How does a small helical protein grip a surface that mixes oily side chains with charges of both signs? Covering hydrophobic groups releases water and favors association, but each charge buried along the way needs a partner to replace the water it loses. This is the problem posed by the cyanophage-encoded cytidylyltransferase #T4 GC0190, from Caudoviricetes. The structures and binding effects below are computed, and only experiments could confirm them.

Target sequence: MKNTCIMMYGRMNPVHLGHKNLFDRGKYLMDSIPDSEFRIYMSTTHDKDKNPIPYYIKRNMLNDYFPTVFPFLQDSQESTLFGTLEKINKEFDNLIFLCGSDRVENFENIIFKYNHLLYDFNVINIESVGCDREYCRYSSTNMRQAIRDNNYEDFCSFLPNRGDALNEKYFEYISHFIGVNNY

Starting minibinder, 64 residues: FNVNFLDLIRNTSKEEARRILYDKLARGDFSRDERISLSNKIDRLIDAHEEIKSGKPEDEALED

This is the structural model for those sequences.
Amino acid sequence: MKNTCIMMYGRMNPVHLGHKNLFDRGKYLMDSIPDSEFRIYMSTTHDKDKNPIPYYIKRNMLNDYFPTVFPFLQDSQESTLFGTLEKINKEFDNLIFLCGSDRVENFENIIFKYNHLLYDFNVINIESVGCDREYCRYSSTNMRQAIRDNNYEDFCSFLPNRGDALNEKYFEYISHFIGVNNY
Amino acid sequence: FNVNFLDLIRNTSKEEARRILYDKLARGDFSRDERISLSNKIDRLIDAHEEIKSGKPEDEALED
Repeated sequence: MKNTCIMMYGRMNPVHLGHKNLFDRGKYLMDSIPDSEFRIYMSTTHDKDKNPIPYYIKRNMLNDYFPTVFPFLQDSQESTLFGTLEKINKEFDNLIFLCGSDRVENFENIIFKYNHLLYDFNVINIESVGCDREYCRYSSTNMRQAIRDNNYEDFCSFLPNRGDALNEKYFEYISHFIGVNNY
Repeated sequence: FNVNFLDLIRNTSKEEARRILYDKLARGDFSRDERISLSNKIDRLIDAHEEIKSGKPEDEALED
């Protein structure tokens, strides 16, 4: 029986090499910690601001570019972090929550504030996954901006090399959701 | 208590949630220590009702 959930929770709108740092750390911890399970959660929010890409496109993109971590993706009906944590706590006593160093204080405030109120974990560890200098520029906002700028080469630089057919597919798909008329 | 607090908060106003939770406390067969602990928990949930219902702190914290 697994006792520790190792998780990440992000917009991934869209996914990029910056997120790979979290994927790699999650897999490493799962292999290192007995009775643990790594889980990936993607926000289901769809809006014009930070979430223009709908969930099904994000899900397909994760599978296409990061197939080795796709099995860890949780297609949850729960739309919130608090609901997700409550459901996880029904299966696990302990939590390791992975996030970028710029998010640690925010997640500590939110997650610890409601422990023993909305959920009841024995141990919670919020782990900062450091940004490699080569990945510090990576953001979904910059990725979407590369598409707005019609900068295909810059868009591709955010992603692992899986070939131009795939890159062109998503360059086009995402442009439709962010309101770009480059065709 | 046997209540999903997230479901309650999502589906009720602050005042409705307070009434429901305190009614359950009053009707339950709880010890004095349990009543104190549950009353404190209820007060914390009610104080946080708008924050939890809005989801805004969760959304602002999400990884980009």

The binder's helix 1 meets target Glu78, Thr80 and Phe82. Helix 3 lies along target Lys113, Tyr114 and Leu117, while helix 4 and the tail reach toward target Phe107, Tyr9 and Arg11. All edits are to the binder, and each design is built from and compared with the running best, initially the starting sequence.

## Design 1: N4S+R44Y

Binder Asn4, in the opening loop, hydrogen-bonds to target Glu86, and Arg44 in helix 3 rests against target Leu117. The pair of edits is predicted to be tolerated, with no clear gain, and is not kept. Ser4 preserves the hydrogen bond, while Tyr44 touches target Lys113 as well as Leu117. An aromatic ring can apparently stand in for arginine's hydrocarbon stem.

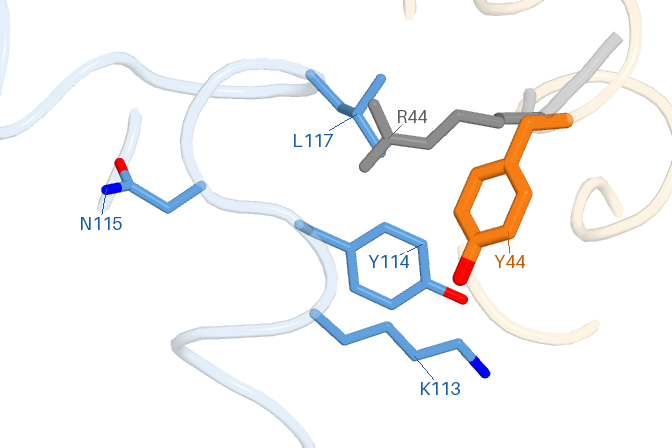
R44Y near target Lys113, Tyr114 and Leu117, with the old side chain gray, the new one orange and target residues blue. Only one of the repeated predictions is pictured each time, with dashes for its possible hydrogen bonds; some don't hold up in repeat predictions, and the text doesn't count them.

## Design 2: R10K+A61K

In helix 1, binder Arg10 forms a salt bridge with target Glu78 and a hydrogen bond to Thr80. Ala61 in helix 4 touches target Phe107. Computed binding hardly moves, so the running best stands. Lys10 keeps only the salt bridge, and Lys61 extends across target Asn106, Phe107 and Ile110. Binder Asp59 loses its bridge to target Arg11 as Asp64 gains one, so these exchanges may cancel.

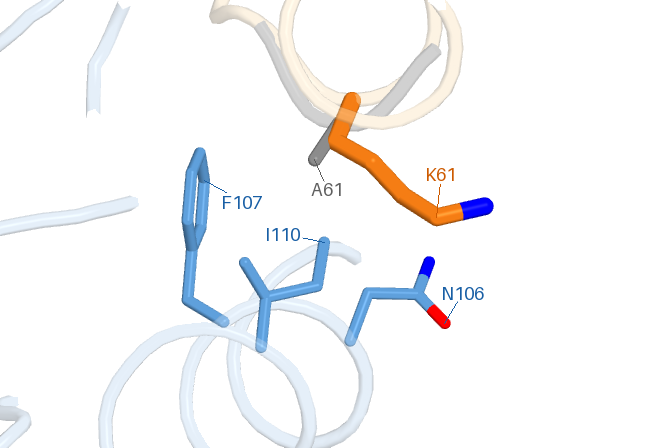
A61K beside target Asn106, Phe107 and Ile110.

## Design 3: K41R+A48L

Both positions lie in helix 3, where binder Lys41 leans on target Leu117 and Ala48 on Tyr114. The result is a large predicted gain, and this becomes the running best. Arg41 hydrogen-bonds to the backbone of target His116 and Leu117 and forms a salt bridge with Asp120. Leu48 covers target Lys113 and Tyr114. Arginine's branched tip can serve several acceptors at once, and leucine buries more surface than alanine, so either or both could be responsible.

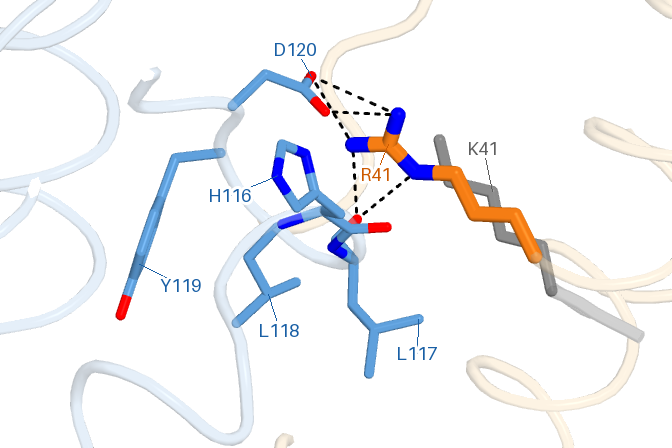
K41R at the target loop from His116 to Asp120.

## Design 4: D7S+T12S

Neither binder Asp7 in helix 1 nor Thr12 in the following loop has a lasting contact with the target. Predicted binding is essentially unchanged, and the edits are dropped. The serines make no steady contact either, as seems reasonable for small polar replacements outside the interface.

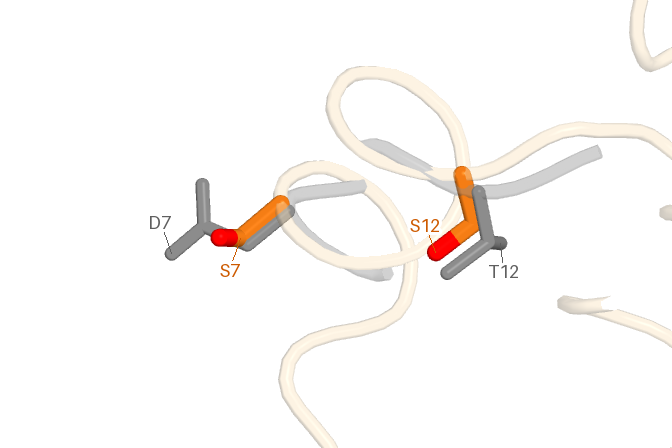
D7S and T12S, with no target residue close enough to draw.

## Design 5: L6I+A61Q

In the running best, binder Leu6 in helix 1 nestles against target Phe82 and Leu118, and Ala61 against Phe107. Computed binding goes down sharply, and the design is set aside. Ile6 retains both partners and adds target Glu86, while Gln61 leaves Phe107 for Asn106 and Ile110. Losing the aromatic contact may matter, as may isoleucine's branching close to the helix backbone, but the causes cannot be separated.

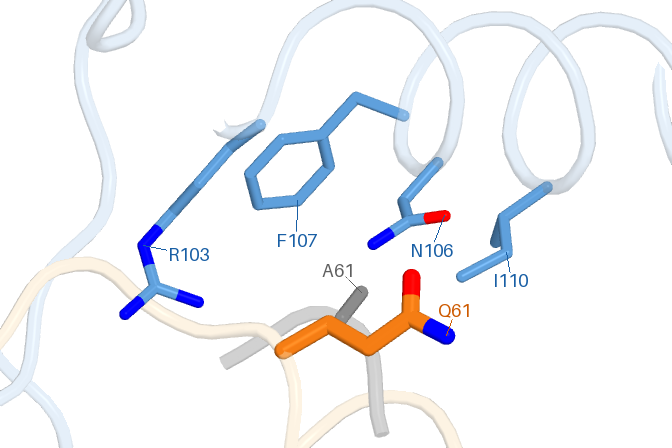
A61Q near target Arg103, Asn106, Phe107 and Ile110.

## Design 6: N4Q+R10M+R41E+L62H

Binder Asn4 bonds to target Glu86, Arg10 to Glu78 and Thr80, and Arg41 to the loop bearing Asp120. Leu62 in helix 4 sits against target Tyr9. Together the edits are predicted to be severely damaging and are discarded. No reliable binding arrangement emerges. Plausibly, methionine forfeits a salt bridge, while Glu41 brings negative charge to a place lined with carbonyl oxygens and an aspartate.

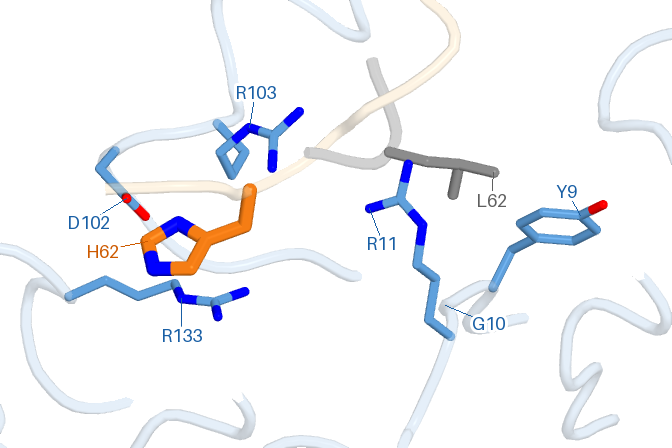
L62H, overlaid on the earlier design's pose, near target Tyr9, Gly10 and Arg11.

## Design 7: N4S+N40D

Binder Asn4 is the partner of target Glu86, whereas Asn40 in helix 3 has no regular partner on the target. The combination is predicted to be neutral and is not carried forward. Serine's hydroxyl again supplies the hydrogen bond, and Asp40 stays clear of the interface. Binder Asp7 now lies near the like-charged Glu86, with no evident net cost.

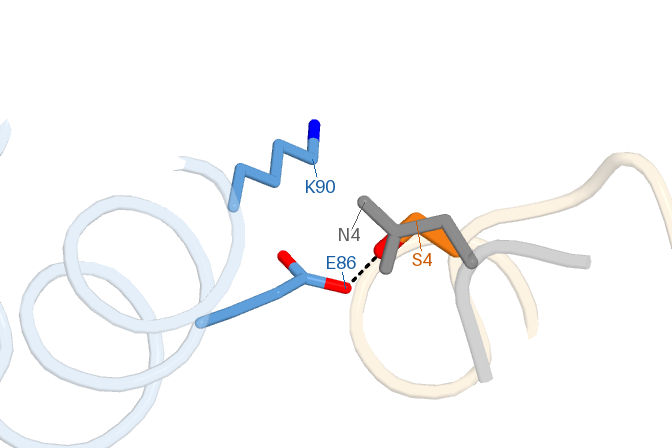
N4S beside target Glu86 and Lys90.

## Design 8: L6I+E51L

Binder Leu6 contacts target Phe82 and Leu118. Glu51 in helix 3 pairs with target Lys113 and hydrogen-bonds to Tyr114. This design is predicted to weaken binding greatly and is left behind. Its placement on the target is too uncertain to assign contacts. Leucine can make neither of glutamate's polar bonds, but L6I also appears in design 5, so both edits are suspect.

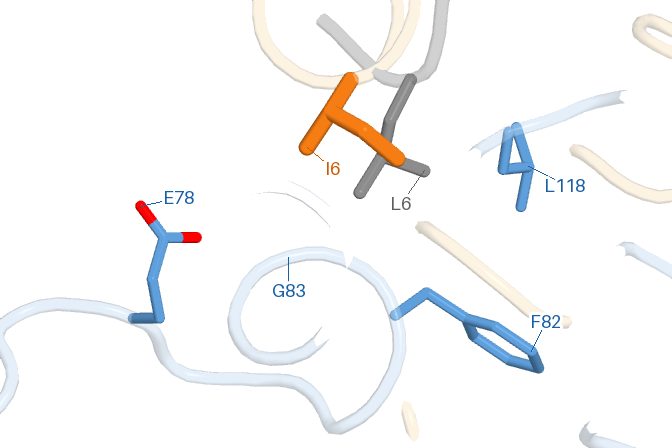
L6I near target Glu78, Phe82, Gly83 and Leu118.

## Design 9: F5Y+D59E+E63D+D64N

Binder Phe5 in helix 1 only grazes target Leu117 and Leu118. In helix 4, Asp59 brushes target Arg11, and the backbone of Glu63 bonds to Arg103. The terminal Asp64 bonds to the backbone of target Thr141.

These edits are predicted to be advantageous and give a new running best. Glu59 forms a salt bridge with target Arg11, probably helped by its extra methylene. Tyr5 remains peripheral, Asp63 keeps the backbone bond, and Asn64 gives up Thr141 for faint contacts. The bridge is an attractive explanation, though it is not tested alone.

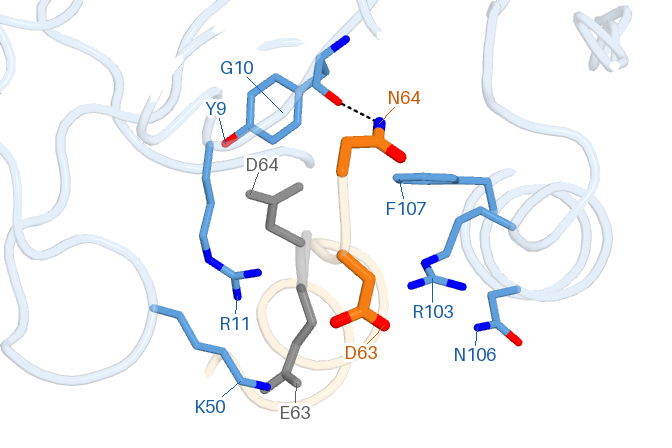
D64N and E63D near target Arg11, Lys50 and Arg103, with the old binder overlaid on the new pose.

## Design 10: N4S+H49F

Binder Asn4 still bonds to target Glu86, and His49 in helix 3 makes no persistent target contact. A predicted loss follows, leaving design 9 in place. Ser4 keeps the bond and Phe49 finds no partner, while binder Leu6 loses target Leu118 and Asp63 loses Arg103. Since N4S occurs in two neutral designs, H49F is the likelier cause, perhaps through altered packing within the binder.

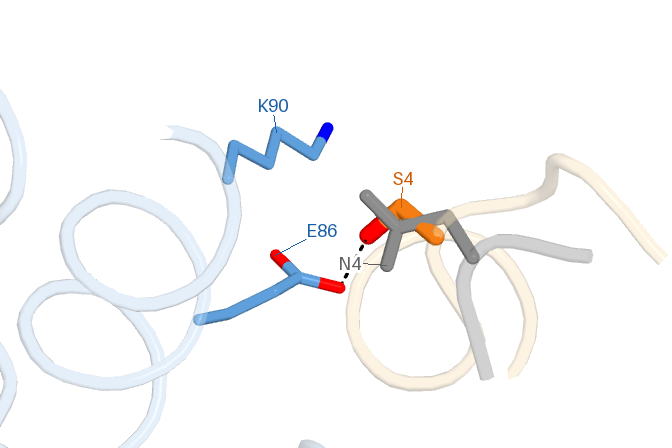
N4S with target Glu86 and Lys90.

## Design 11: F1M+I36R

Binder Phe1 at the amino terminus and Ile36 in helix 3 both lack steady contact with the target. Computed binding goes up, and this design takes over as the running best. Met1 and Arg36 make no lasting contacts either, so the interface does not explain the gain. An effect on the binder's own fold or surface charge is possible.

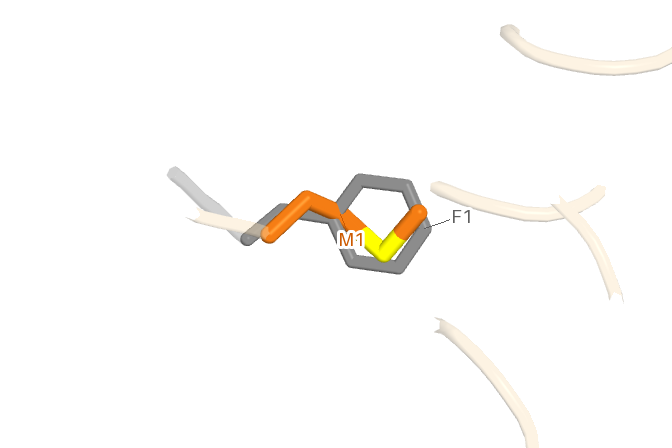
F1M, with no target residue within drawing range.

## Design 12: I46M+E50P

Binder Ile46 and Glu50 lie within helix 3, and neither consistently touches the target. The predicted loss is large, and the edits are rejected. The model finds no dependable complex. Proline lacks the amide hydrogen that a helix needs, so it may distort the segment carrying binder Leu48 and Glu51, although Met46 could also contribute.

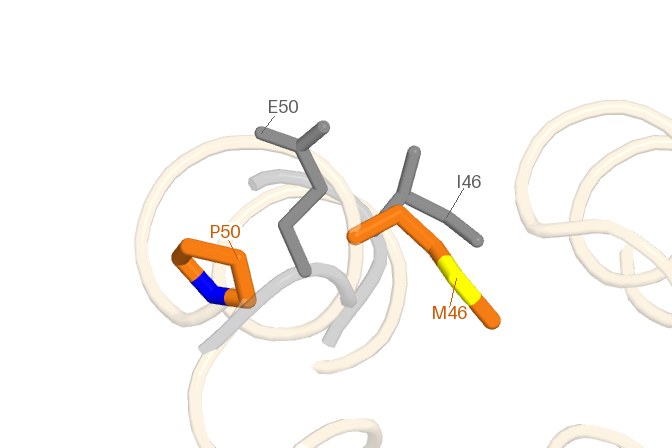
I46M and E50P, overlaid on the earlier design's pose, with no target residue near enough to show.

## Design 13: L6N+N64D

Binder Leu6 lies against target Phe82 and Leu118, while Asn64 skims Asp102 and Arg103. The pair is predicted to weaken binding and is not adopted. Asn6 bonds to target Thr80 and Glu86 but leaves Leu118, and Asp64 bonds through its backbone to target Ser140. Binder Asn4 and Arg10 lose their hydrogen bonds to Glu86 and Thr80. The polar newcomer at position 6 may simply displace existing bonds while sacrificing hydrophobic contact.

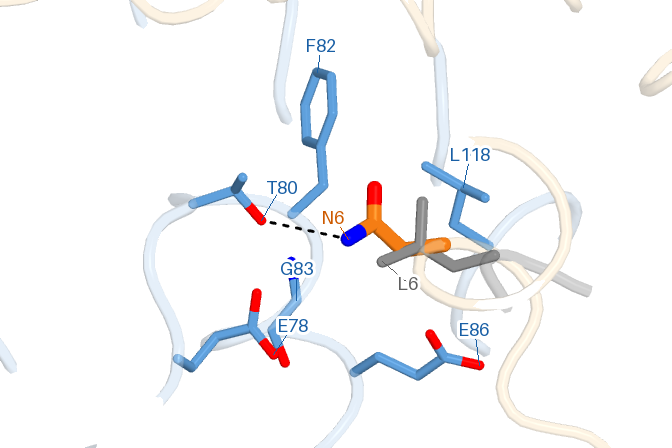
L6N among target Thr80, Phe82, Glu86 and Leu118.

## Design 14: E51L+E58Y+L62Q+N64F

Binder Glu51 engages target Lys113 and Tyr114. Glu58 in helix 4 hydrogen-bonds to target Thr80 and the backbone of Leu81 and Phe82. Leu62 contacts target Tyr9 and Arg11, and Asn64 lies loosely by Asp102 and Arg103. Computed binding falls steeply, so the running best is retained. No trustworthy placement is found. Removing both glutamates and making position 62 polar probably disrupts several anchors at once.

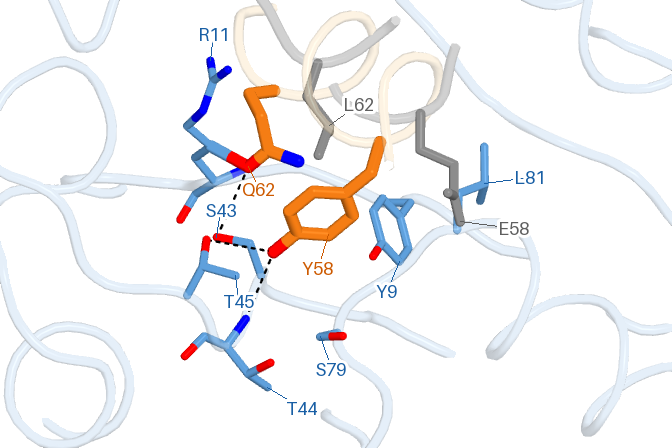
E58Y and L62Q near target Tyr9, Arg11, Ser79 and Leu81.

## Design 15: N4G+L45A+L62N+D63Y

Binder Asn4 bonds to target Glu86, Leu45 in helix 3 touches Leu117, and Leu62 rests on Tyr9 and Arg11. Asp63 forms a salt bridge with Arg11 in the current model. The set is predicted to be strongly damaging and goes no further. Gly4 loses the hydrogen bond, and Tyr63 trades the bridge for contacts with target Lys50 and Arg103. Ala45 and Asn62 still reach Leu117 and Tyr9, but with less hydrocarbon to bury. These costs likely accumulate.

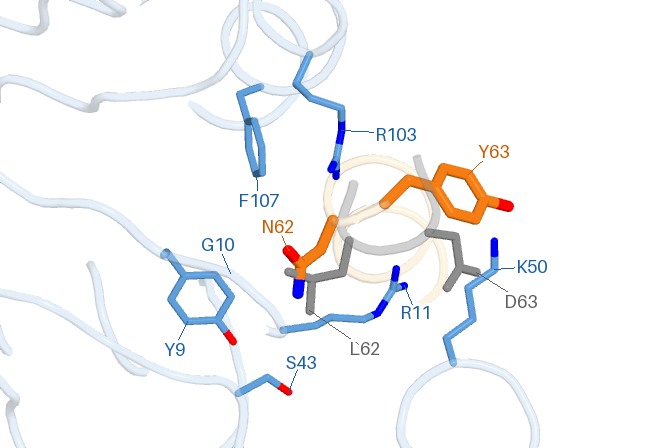
L62N and D63Y near target Tyr9, Arg11, Lys50 and Arg103.

## Design 16: E58M+N64T

Binder Glu58 is hydrogen-bonded along target Thr80 to Phe82, whereas Asn64 only brushes Asp102 and Arg103. Here computed binding goes down, and neither edit is kept. Met58 touches target Tyr9, Thr80 and Leu81 without those hydrogen bonds, and Thr64 remains marginal. The likely reason is that methionine cannot satisfy the target's backbone amides as a carboxylate does.

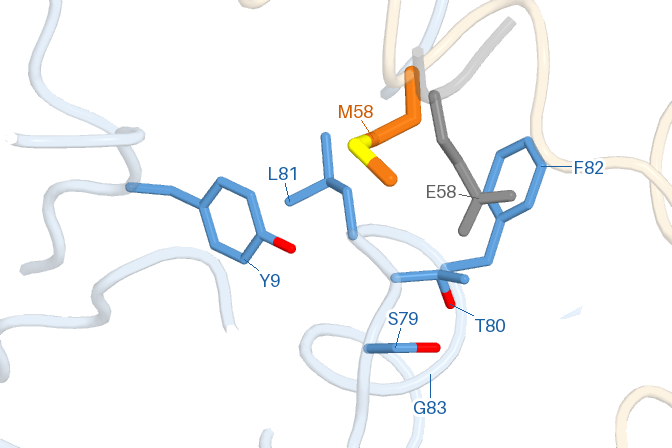
E58M beside target Tyr9, Thr80, Leu81 and Phe82.

## Design 17: L45Q+E51M+E58Q+D63N

Binder Leu45 covers target Leu117. The acids Glu51, Glu58 and Asp63 engage, respectively, target Lys113, the Thr80 to Phe82 stretch, and Arg11. The outcome is a heavy predicted loss, and the running best holds. The binder's position cannot be modelled with confidence. Amides resemble acids in shape but cannot form salt bridges, so the combined removal of charge is a plausible cause, alongside the loss of leucine.

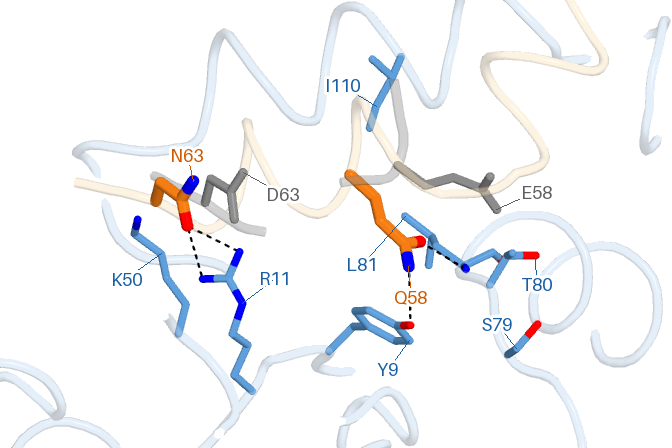
E58Q and D63N near target Arg11, Lys50, Thr80 and Leu81.

## Design 18: L6H+I9V+R10M+L45A

In helix 1, binder Leu6 contacts target Phe82 and Leu118, Ile9 grazes Leu118, and Arg10 bonds to Glu78 and Thr80. Leu45 meets target Leu117. These edits are predicted to weaken binding substantially and are not retained. His6 moves toward target Thr80 and away from Leu118, Val9 loses contact, and Met10 makes neither of arginine's bonds, though Ala45 still touches Leu117. Binder Glu58 also loses Thr80 and Phe82, suggesting that the disturbance spreads to helix 4.

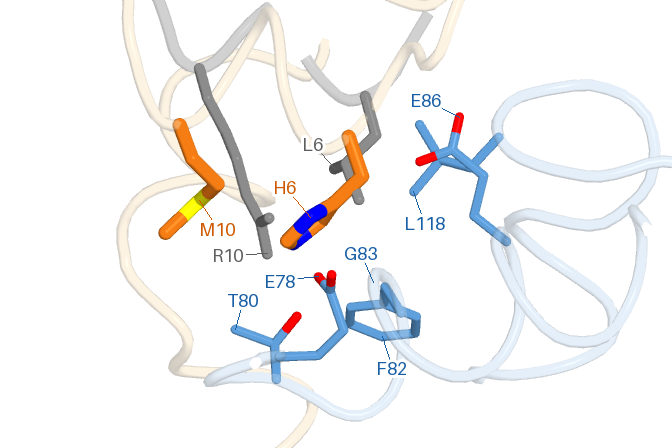
L6H and R10M near target Glu78, Thr80, Phe82 and Leu118.

## The resulting binder

Design 11 is the best overall, with a confidently modelled interface and a large predicted gain over the start. It carries K41R+A48L, F5Y+D59E+E63D+D64N and F1M+I36R.

Final sequence: MNVNYLDLIRNTSKEEARRILYDKLARGDFSRDERRSLSNRIDRLIDLHEEIKSGKPEEEALDN

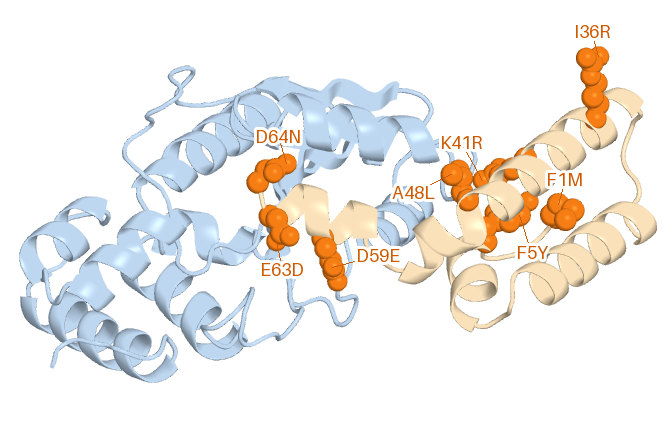
The whole final complex, with the target pale blue, the binder pale orange and side chains that differ from the start as orange spheres.

## What the target asks for

Because the edits come in groups, single-position preferences are inferences. The predictions favor hydrophobic contacts framed by matched polar groups. On helix 3, that means Arg41 for the target's His116 to Asp120 loop, Glu51 for target Lys113 and Tyr114, and nonpolar residues at 45, 48 and 52 along target Lys113 to Leu118. On helix 1, they favor Leu6 against target Phe82 and Leu118, and a positive charge at 10 for target Glu78. Just before that helix, asparagine or serine at 4 can serve target Glu86.

On helix 4, the favored pattern is Glu58 for the target's Leu81 and Phe82 backbone, a residue at 61 that reaches target Phe107, Leu62 against target Tyr9, and acids at 59 and 63 near target Arg11. The predictions argue against removing the anchoring charges, making the interface leucines smaller or polar, assuming that isoleucine can replace Leu6, and putting proline inside helix 3.